Antibody substitutions against a DUF1491 family protein

The target, a DUF1491 family protein from Alphaproteobacteria: MRMPRLTSRFFVSALVRQVFTAGSFAATTRKGAEEAGVVFVLVDRMDGTVDLYGPAPQAFMDTAADDRAFELLISQGAREDAQARLESEKRMDPDFWVVEIESKGGTDLLQVVDTGA

The starting antibody Fv: VH: QVQLVQSGAEVKKPGASVKVSCKASGYTFTVYFSHWVRQAPGQGLEWMGRINPRSGRTKYAPRLQDRVTMTRDTSTSTVYMELSSLRSEDTAVYYCASLQFLNYYWGQGTTVTVSS VL: DVVMTQSPLSLPVTLGQPASISCKSSQSLPPRDSNRAFNWFQQRPGQSPRRLIYQASKRAPGVPDRFSGSGSGTDFTLKISRVEAEDVGVYYCLQYFQALMLFGQGTRLEIK

Here is the predicted structure of the unmutated complex.
Amino acid sequence: MRMPRLTSRFFVSALVRQVFTAGSFAATTRKGAEEAGVVFVLVDRMDGTVDLYGPAPQAFMDTAADDRAFELLISQGAREDAQARLESEKRMDPDFWVVEIESKGGTDLLQVVDTGA
Amino acid sequence: QVQLVQSGAEVKKPGASVKVSCKASGYTFTVYFSHWVRQAPGQGLEWMGRINPRSGRTKYAPRLQDRVTMTRDTSTSTVYMELSSLRSEDTAVYYCASLQFLNYYWGQGTTVTVSS
Amino acid sequence: DVVMTQSPLSLPVTLGQPASISCKSSQSLPPRDSNRAFNWFQQRPGQSPRRLIYQASKRAPGVPDRFSGSGSGTDFTLKISRVEAEDVGVYYCLQYFQALMLFGQGTRLEIK
Repeated sequence: MRMPRLTSRFFVSALVRQVFTAGSFAATTRKGAEEAGVVFVLVDRMDGTVDLYGPAPQAFMDTAADDRAFELLISQGAREDAQARLESEKRMDPDFWVVEIESKGGTDLLQVVDTGA
Repeated sequence: QVQLVQSGAEVKKPGASVKVSCKASGYTFTVYFSHWVRQAPGQGLEWMGRINPRSGRTKYAPRLQDRVTMTRDTSTSTVYMELSSLRSEDTAVYYCASLQFLNYYWGQGTTVTVSS
Repeated sequence: DVVMTQSPLSLPVTLGQPASISCKSSQSLPPRDSNRAFNWFQQRPGQSPRRLIYQASKRAPGVPDRFSGSGSGTDFTLKISRVEAEDVGVYYCLQYFQALMLFGQGTRLEIK
């Protein structure tokens, strides 16, 4: 028997714990829909740039079984650009989560698909 | 720098199984899916499946799902592909690949020959 | 099942002339995924495949600007503005669909 995919609330909580265990800091800065709210991750690289991750496109995912995976939407960009992107997403779907991570050099705790964004 | 180093060539009889390994280095093994793609002589590319190295979860090509098994060992950063009930049409070069950012990294390929 | 169909399968071209390769999907993806899941690959003789085009129209790093991709929905095209000798090889379209990687049959480009 396969276990269901974690709810967004449990995924976010687990991610924050993983970041702390890895020696970095994280916080949930926006709460979304608890069961299935999409999750964005904003990484402060501690060098004046940020990375922004969003949910992987559906074409890259097995809808029944996969753990959550992410697309890198902004790489080493301005925080203002990441915030503008999140405001744009809010107009389409306001029920998303944001986790902010502070980690020099970025994070390797997310499963990533490469779309070239 | 990213490297994918595969195990050596194999010669097998019909009905046997083969297990090919692919050792990854130069990146965080658990971040990216690992893929297997094969190419029979003179033929096109055939995707066999992928594995999430973090969770071990797999997705296989429907044509092969009854015969293919993919596993990984995170302590050695190695993925494995096992193909059972081999037939002559399974003769091919088998590639592991890691699709990262704008780059597709490929192993050197492993030739598997199935003959009686 | 979703099938990617390339045409032509064999493409003899005179050096310096343009070349065009078509790839058609039997199903379209949702608009949000459409072009983001579509790629072109090149495999030179005796080499591993390399990505030429991602997101249907963007050139991968190191790919010459004589290569261009276009299309959306179910119809995609790869063009080479001026074929050079190093362009000999097999070209594959690739589309992701529900985690599957679906390759076209390949188009063999040769110099006349």

The site spans target Pro57 to Glu71, including a short helix at Gln58 to Phe60, and the tail from Asp108 to Ala117. Numbering is sequential along each chain. All structures and effects on binding here are computed, not measured.

1. Q: Does heavy-chain Val31 to Lys give a stronger or weaker binder than the starting design? A: Neither; predicted binding is equivalent, so Val stays. In CDR-H1, Lys keeps the backbone hydrogen bonds to target Gln111 and Val112. It trades packing on target Asp108 for a salt bridge and hydrogen-bonds to target Thr107. The unchanged backbone bonds may matter more than the side chain.

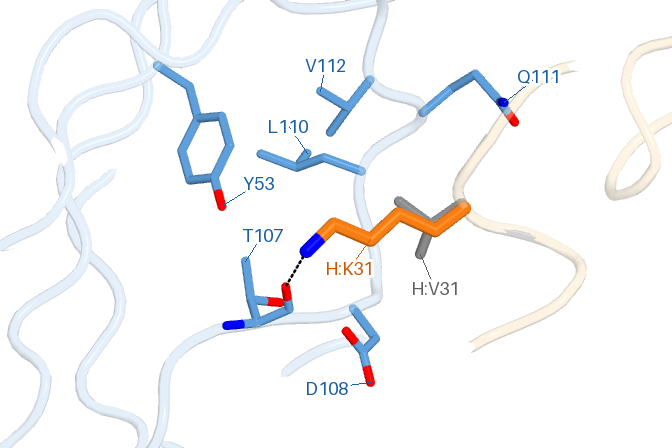
Heavy-chain Val31 (gray) to Lys (orange), with target residues including Thr107, Asp108, Gln111 and Val112 in blue. Only one of the repeated predictions is pictured each time, with dashes for its possible hydrogen bonds; the description keeps to bonds found in a majority of the models.

2. Q: Are heavy-chain Tyr32 to Ala, heavy-chain Ser55 to Arg and light-chain Ala37 to Gln together predicted to strengthen binding? A: No, it appears far weaker, and all are dropped. The original residues touch target Val112, Asp67 and Phe60, respectively. Removing a ring or crowding a small residue's space could hurt, but the variant cannot be placed reliably, leaving the cause unknown.

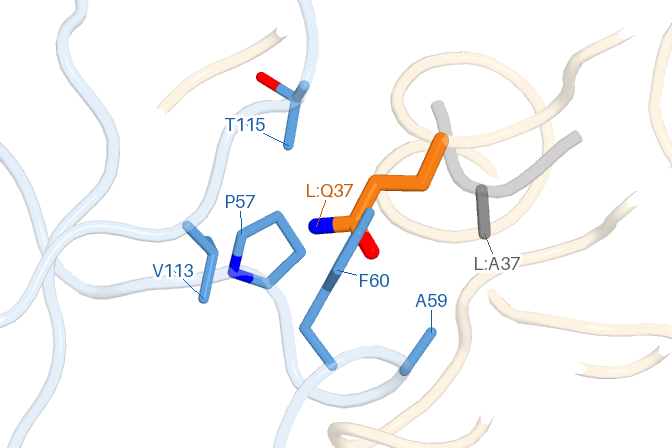
Light-chain Ala37 to Gln, overlaid on the earlier design's pose, near target Pro57, Ala59 and Phe60.

3. Q: Should we expect better or worse binding from light-chain Arg32 to Pro? A: About the same, so Arg stays. This CDR-L1 arginine only grazes target Glu89 and Met92, and Pro makes no lasting contact. Light-chain Asp33 also stops packing on target Gln58, apparently at little cost.

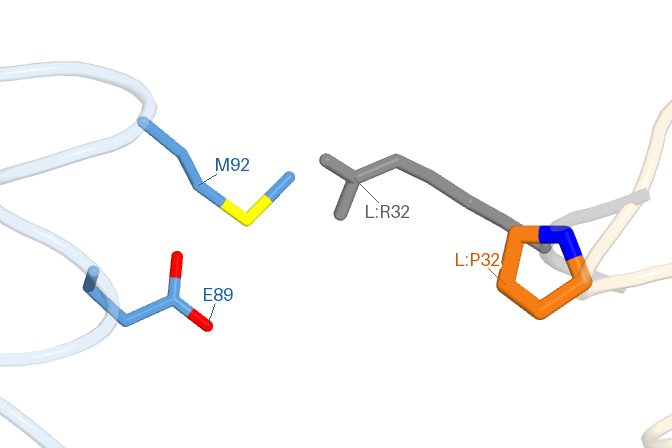
Light-chain Arg32 to Pro, with target Glu89 and Met92.

4. Q: Which describes heavy-chain Leu99 to Pro, stronger or weaker? A: Stronger, by prediction, and it becomes the best design so far. At the base of CDR-H3, Leu hardly reaches target Asp114, whereas Pro packs against it, although heavy-chain Leu102 loses its backbone hydrogen bond there. A more compact residue may let the loop sit better.

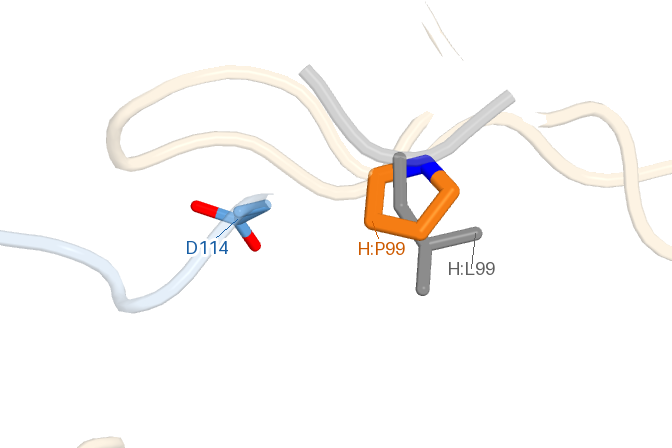
Heavy-chain Leu99 to Pro beside target Asp114.

5. Q: Is a variant with heavy-chain Arg57 to Gln, light-chain Asp33 to Tyr and light-chain Arg36 to Asn predicted to bind more strongly? A: No, much more weakly, and it is set aside. Heavy-chain Gln57 still hydrogen-bonds to the target, but the salt bridges from the two arginines to target Asp67 and Glu71 disappear. Light-chain Tyr33 loses Asp's hydrogen bonds to the backbone of target Gln58 and Ala59. Any of these losses could contribute.

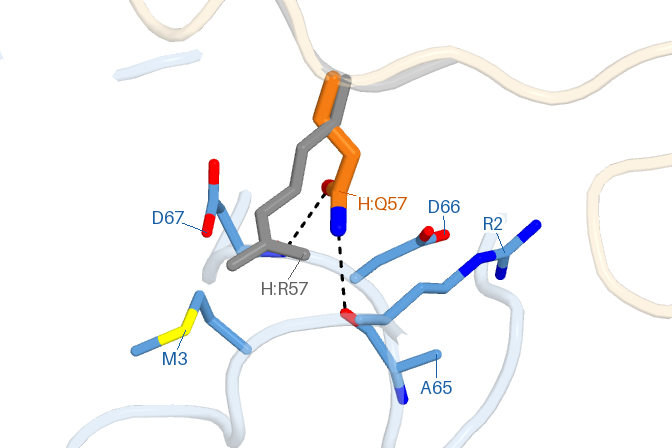
Heavy-chain Arg57 to Gln, with target Arg2, Ala65, Asp66 and Asp67.

6. Q: With heavy-chain Pro99 in place, would heavy-chain Val31 to Lys bind better or worse? A: Neither, the prediction says, and Val remains. Lys again pairs with target Asp108, and heavy-chain Thr28 adds a hydrogen bond to it. Such bonds may barely repay the cost of displacing water.

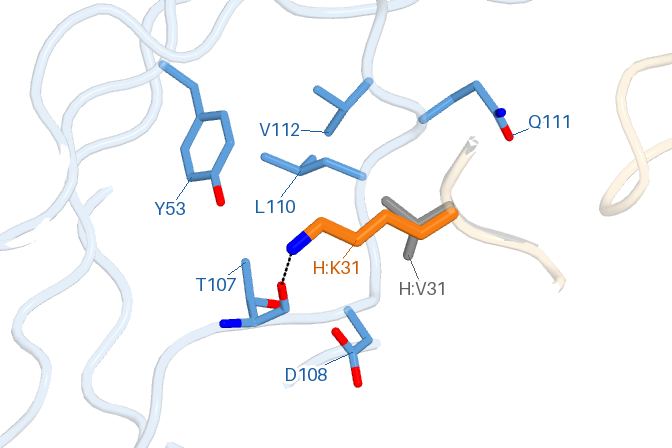
Heavy-chain Val31 to Lys, with target Thr107, Asp108, Gln111 and Val112.

7. Q: Do heavy-chain Arg57 to Lys, heavy-chain Phe101 to Arg and light-chain Ser34 to Gly make a stronger or weaker binder? A: A stronger one is predicted, and all three carry forward. Heavy-chain Lys57 keeps the salt bridge to target Asp67 without Arg's close approach to the like-charged target Arg2. In CDR-H3, Arg101 gives up a backbone hydrogen bond to target Asp114 but packs on and hydrogen-bonds to the terminal Ala117. Light-chain position 34 has no stable contact either way. The credit cannot be divided.

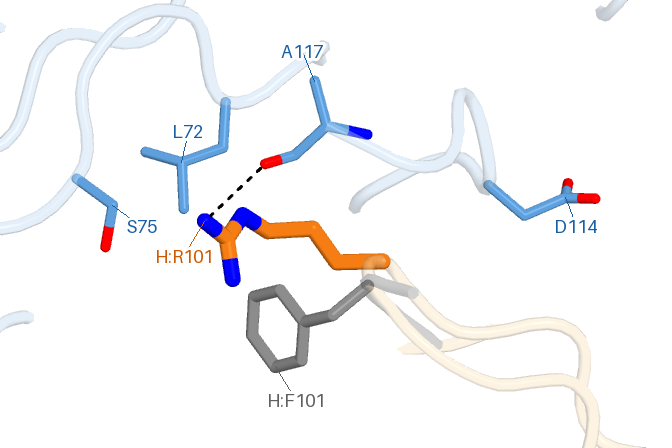
Heavy-chain Phe101 to Arg, with target Leu72, Asp114 and Ala117.

8. Q: Are heavy-chain Tyr32 to Phe, heavy-chain Leu102 to Pro and light-chain Tyr96 to Phe predicted to improve binding? A: Yes, and this becomes the best design so far. Both rings shed a hydroxyl and keep their nonpolar partners: target Val112 for the heavy chain, Ala59 and Phe60 for the light. Heavy-chain Pro102 loses Leu's faint contacts. Heavy-chain Arg101 gains a backbone hydrogen bond to target Asp114 and leaves Leu72, while heavy-chain Pro99 stops packing on Asp114. Greasier rings or a stiffer loop may help; neither is tested alone.

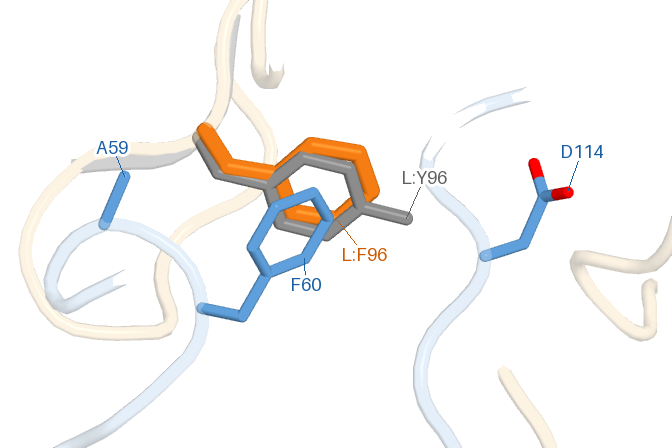
Light-chain Tyr96 to Phe, with target Ala59 and Phe60.

9. Q: Suppose we order heavy-chain Lys57 to Gln, heavy-chain Arg101 to Phe and light-chain Pro30 to Tyr. What should we expect? A: Far worse predicted binding, so none is kept. Heavy-chain Gln57 again replaces the salt bridge to target Asp67 with hydrogen bonds. Heavy-chain Phe101 packs on the tail but loses Arg's hydrogen bonds. Light-chain Tyr30 reaches target Ala59, while its neighbours Leu29 and Asp33 lose contacts, suggesting a disturbed CDR-L1.

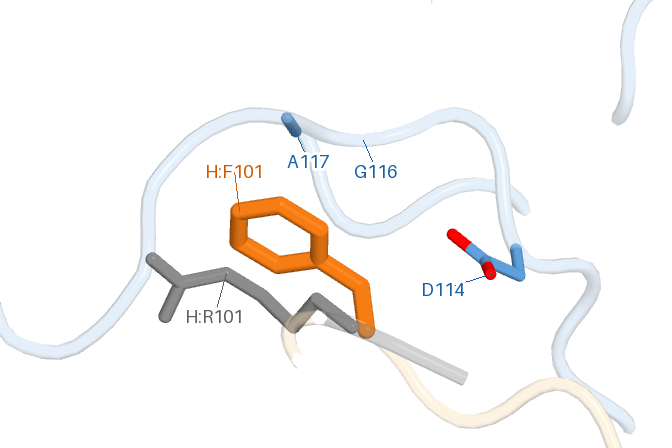
Heavy-chain Arg101 to Phe, with target Asp114, Gly116 and Ala117.

10. Q: Is the variant with heavy-chain Arg54 to Gly, light-chain Asp33 to Glu and light-chain Tyr54 to Arg stronger or weaker? A: Weaker, as modelled, and it is dropped. Gly forfeits Arg's hydrogen bond to the target Asp108 backbone and its packing on Leu109. Glu preserves Asp's contacts. The new framework Arg hydrogen-bonds to target Gly116 but lacks Tyr's packing on Ala117. The lost contacts are plausible causes, though none is isolated.

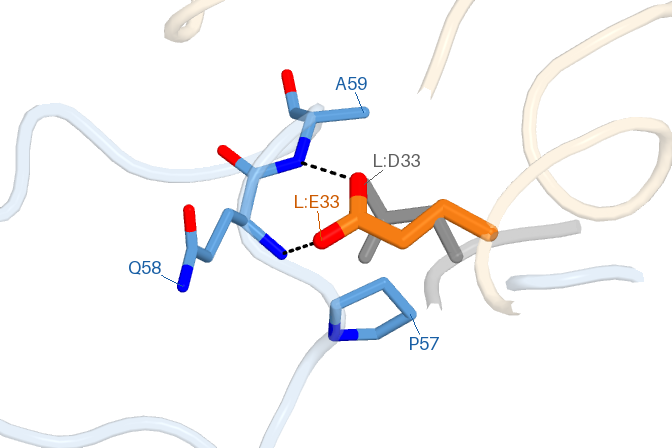
Light-chain Asp33 to Glu, with target Pro57, Gln58 and Ala59.

11. Q: Are heavy-chain Thr28 to Lys, Phe33 to Thr and Arg50 to Met predicted to bind more strongly? A: No, far more weakly; the best design so far stands. No dependable pose emerges, so only the old contacts guide us. Thr packs on target Asp108, Phe covers Gln111 and Val113, and Arg pairs with Asp66. Losing both a ring and a charge may be too much.

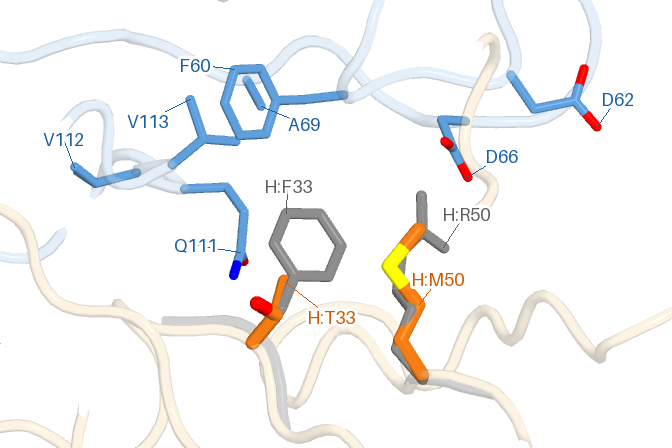
Heavy-chain Phe33 to Thr and Arg50 to Met, overlaid on the earlier design's pose, with target Asp66, Gln111 and Val113.

12. Q: Would heavy-chain Ser55 to Asn bind better or worse? A: About the same in the prediction, so Ser stays. In CDR-H2, Ser now only brushes target Asp67. The longer Asn hydrogen-bonds to it, but heavy-chain Lys57 stops packing there, so the changes may cancel.

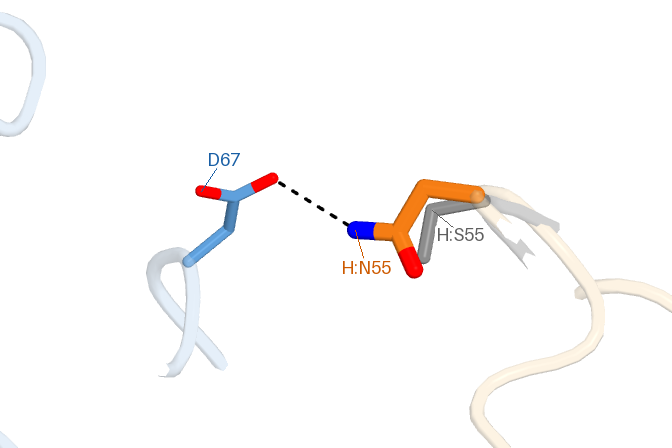
Heavy-chain Ser55 to Asn beside target Asp67.

13. Q: Does heavy-chain Phe32 to Met make a stronger or weaker binder? A: A weaker one is predicted, so Phe stays. Both pack on target Val112. Heavy-chain Arg101 loses its backbone hydrogen bond to target Asp114, while other contacts appear, including a salt bridge from light-chain Arg32 to target Glu89. The contacts alone do not explain the drop; a rigid ring may fit better than a flexible chain.

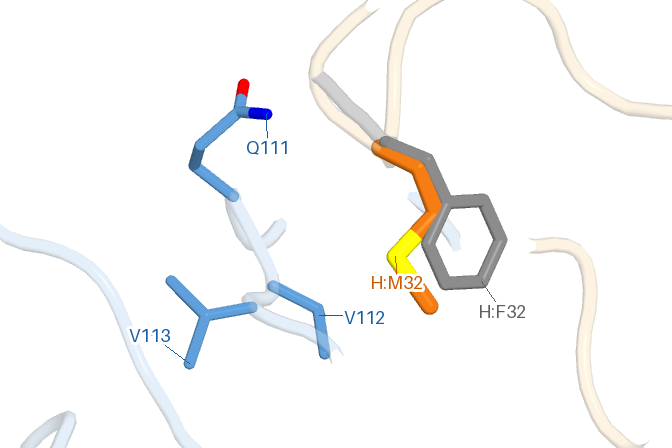
Heavy-chain Phe32 to Met, with target Gln111, Val112 and Val113.

14. Q: Are heavy-chain Arg50 to Lys, heavy-chain Pro53 to Lys and light-chain Phe96 to Met predicted to strengthen binding? A: No, it appears weaker, and none is kept. Heavy-chain Lys50 retains the charge but bonds to the target Phe60 backbone instead of pairing with Asp66. Heavy-chain position 53 stays marginal, and light-chain Met96 still packs on target Ala59 and Phe60. The missing salt bridge is one possible cause.

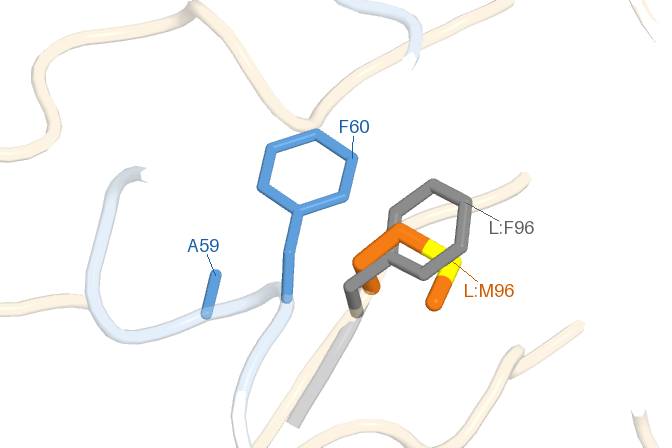
Light-chain Phe96 to Met, with target Ala59 and Phe60.

15. Q: Should we expect better or worse binding from heavy-chain Pro99 to Thr? A: Neither; it is predicted to be comparable, and Pro stays. Both only skim target Asp114, so proline's ring seems dispensable in this design. Heavy-chain Arg101 again loses its backbone hydrogen bond to Asp114, so that loss alone probably does not explain trial 13.

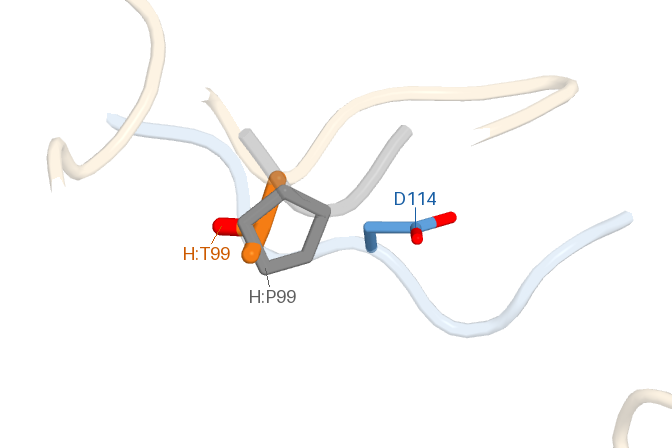
Heavy-chain Pro99 to Thr beside target Asp114.

The best design overall comes from trial 8, carries the substitutions of trials 4, 7 and 8, and is predicted to bind far better than the start: VH: QVQLVQSGAEVKKPGASVKVSCKASGYTFTVFFSHWVRQAPGQGLEWMGRINPRSGKTKYAPRLQDRVTMTRDTSTSTVYMELSSLRSEDTAVYYCASPQRPNYYWGQGTTVTVSS VL: DVVMTQSPLSLPVTLGQPASISCKSSQSLPPRDGNRAFNWFQQRPGQSPRRLIYQASKRAPGVPDRFSGSGSGTDFTLKISRVEAEDVGVYYCLQFFQALMLFGQGTRLEIK

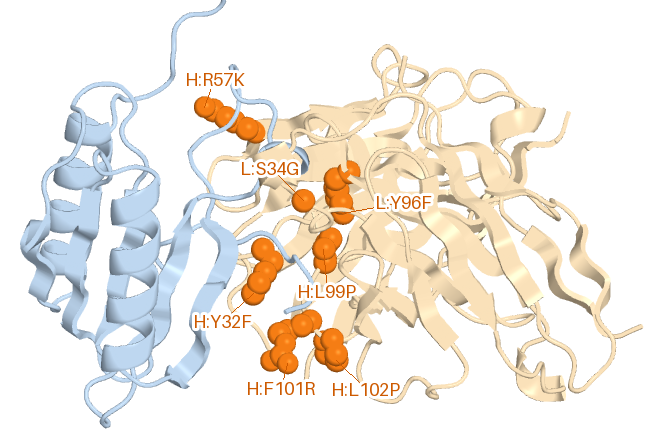
The whole final complex, with the target pale blue, the binder pale orange and the side chains that differ from the start as orange spheres.

What does this target want? The predictions favor positive side chains facing its acids: heavy-chain Arg50, Lys57 and Lys59 at target Asp66, Asp67 and Asp62, and light-chain Arg36 and Arg51 at target Glu71 and Asp114. They favor rings on its nonpolar patches: heavy-chain Phe32 and Phe33 on target Val112 and Val113, and light-chain Phe96 on target Ala59 and Phe60. The target's backbone offers hydrogen bonds, taken at the helix by light-chain Asp33 and CDR-L3, and along the tail by heavy-chain Val31, Arg54 and Arg101. Compact Pro or Thr suits heavy-chain position 99.

The predictions disfavor Met at heavy-chain position 32. From combined substitutions only, they also caution against removing those salt bridges or rings, or enlarging light-chain Pro30, Asp33 or Ala37. Extra polar bonds from heavy-chain positions 31 and 55 bring no predicted gain.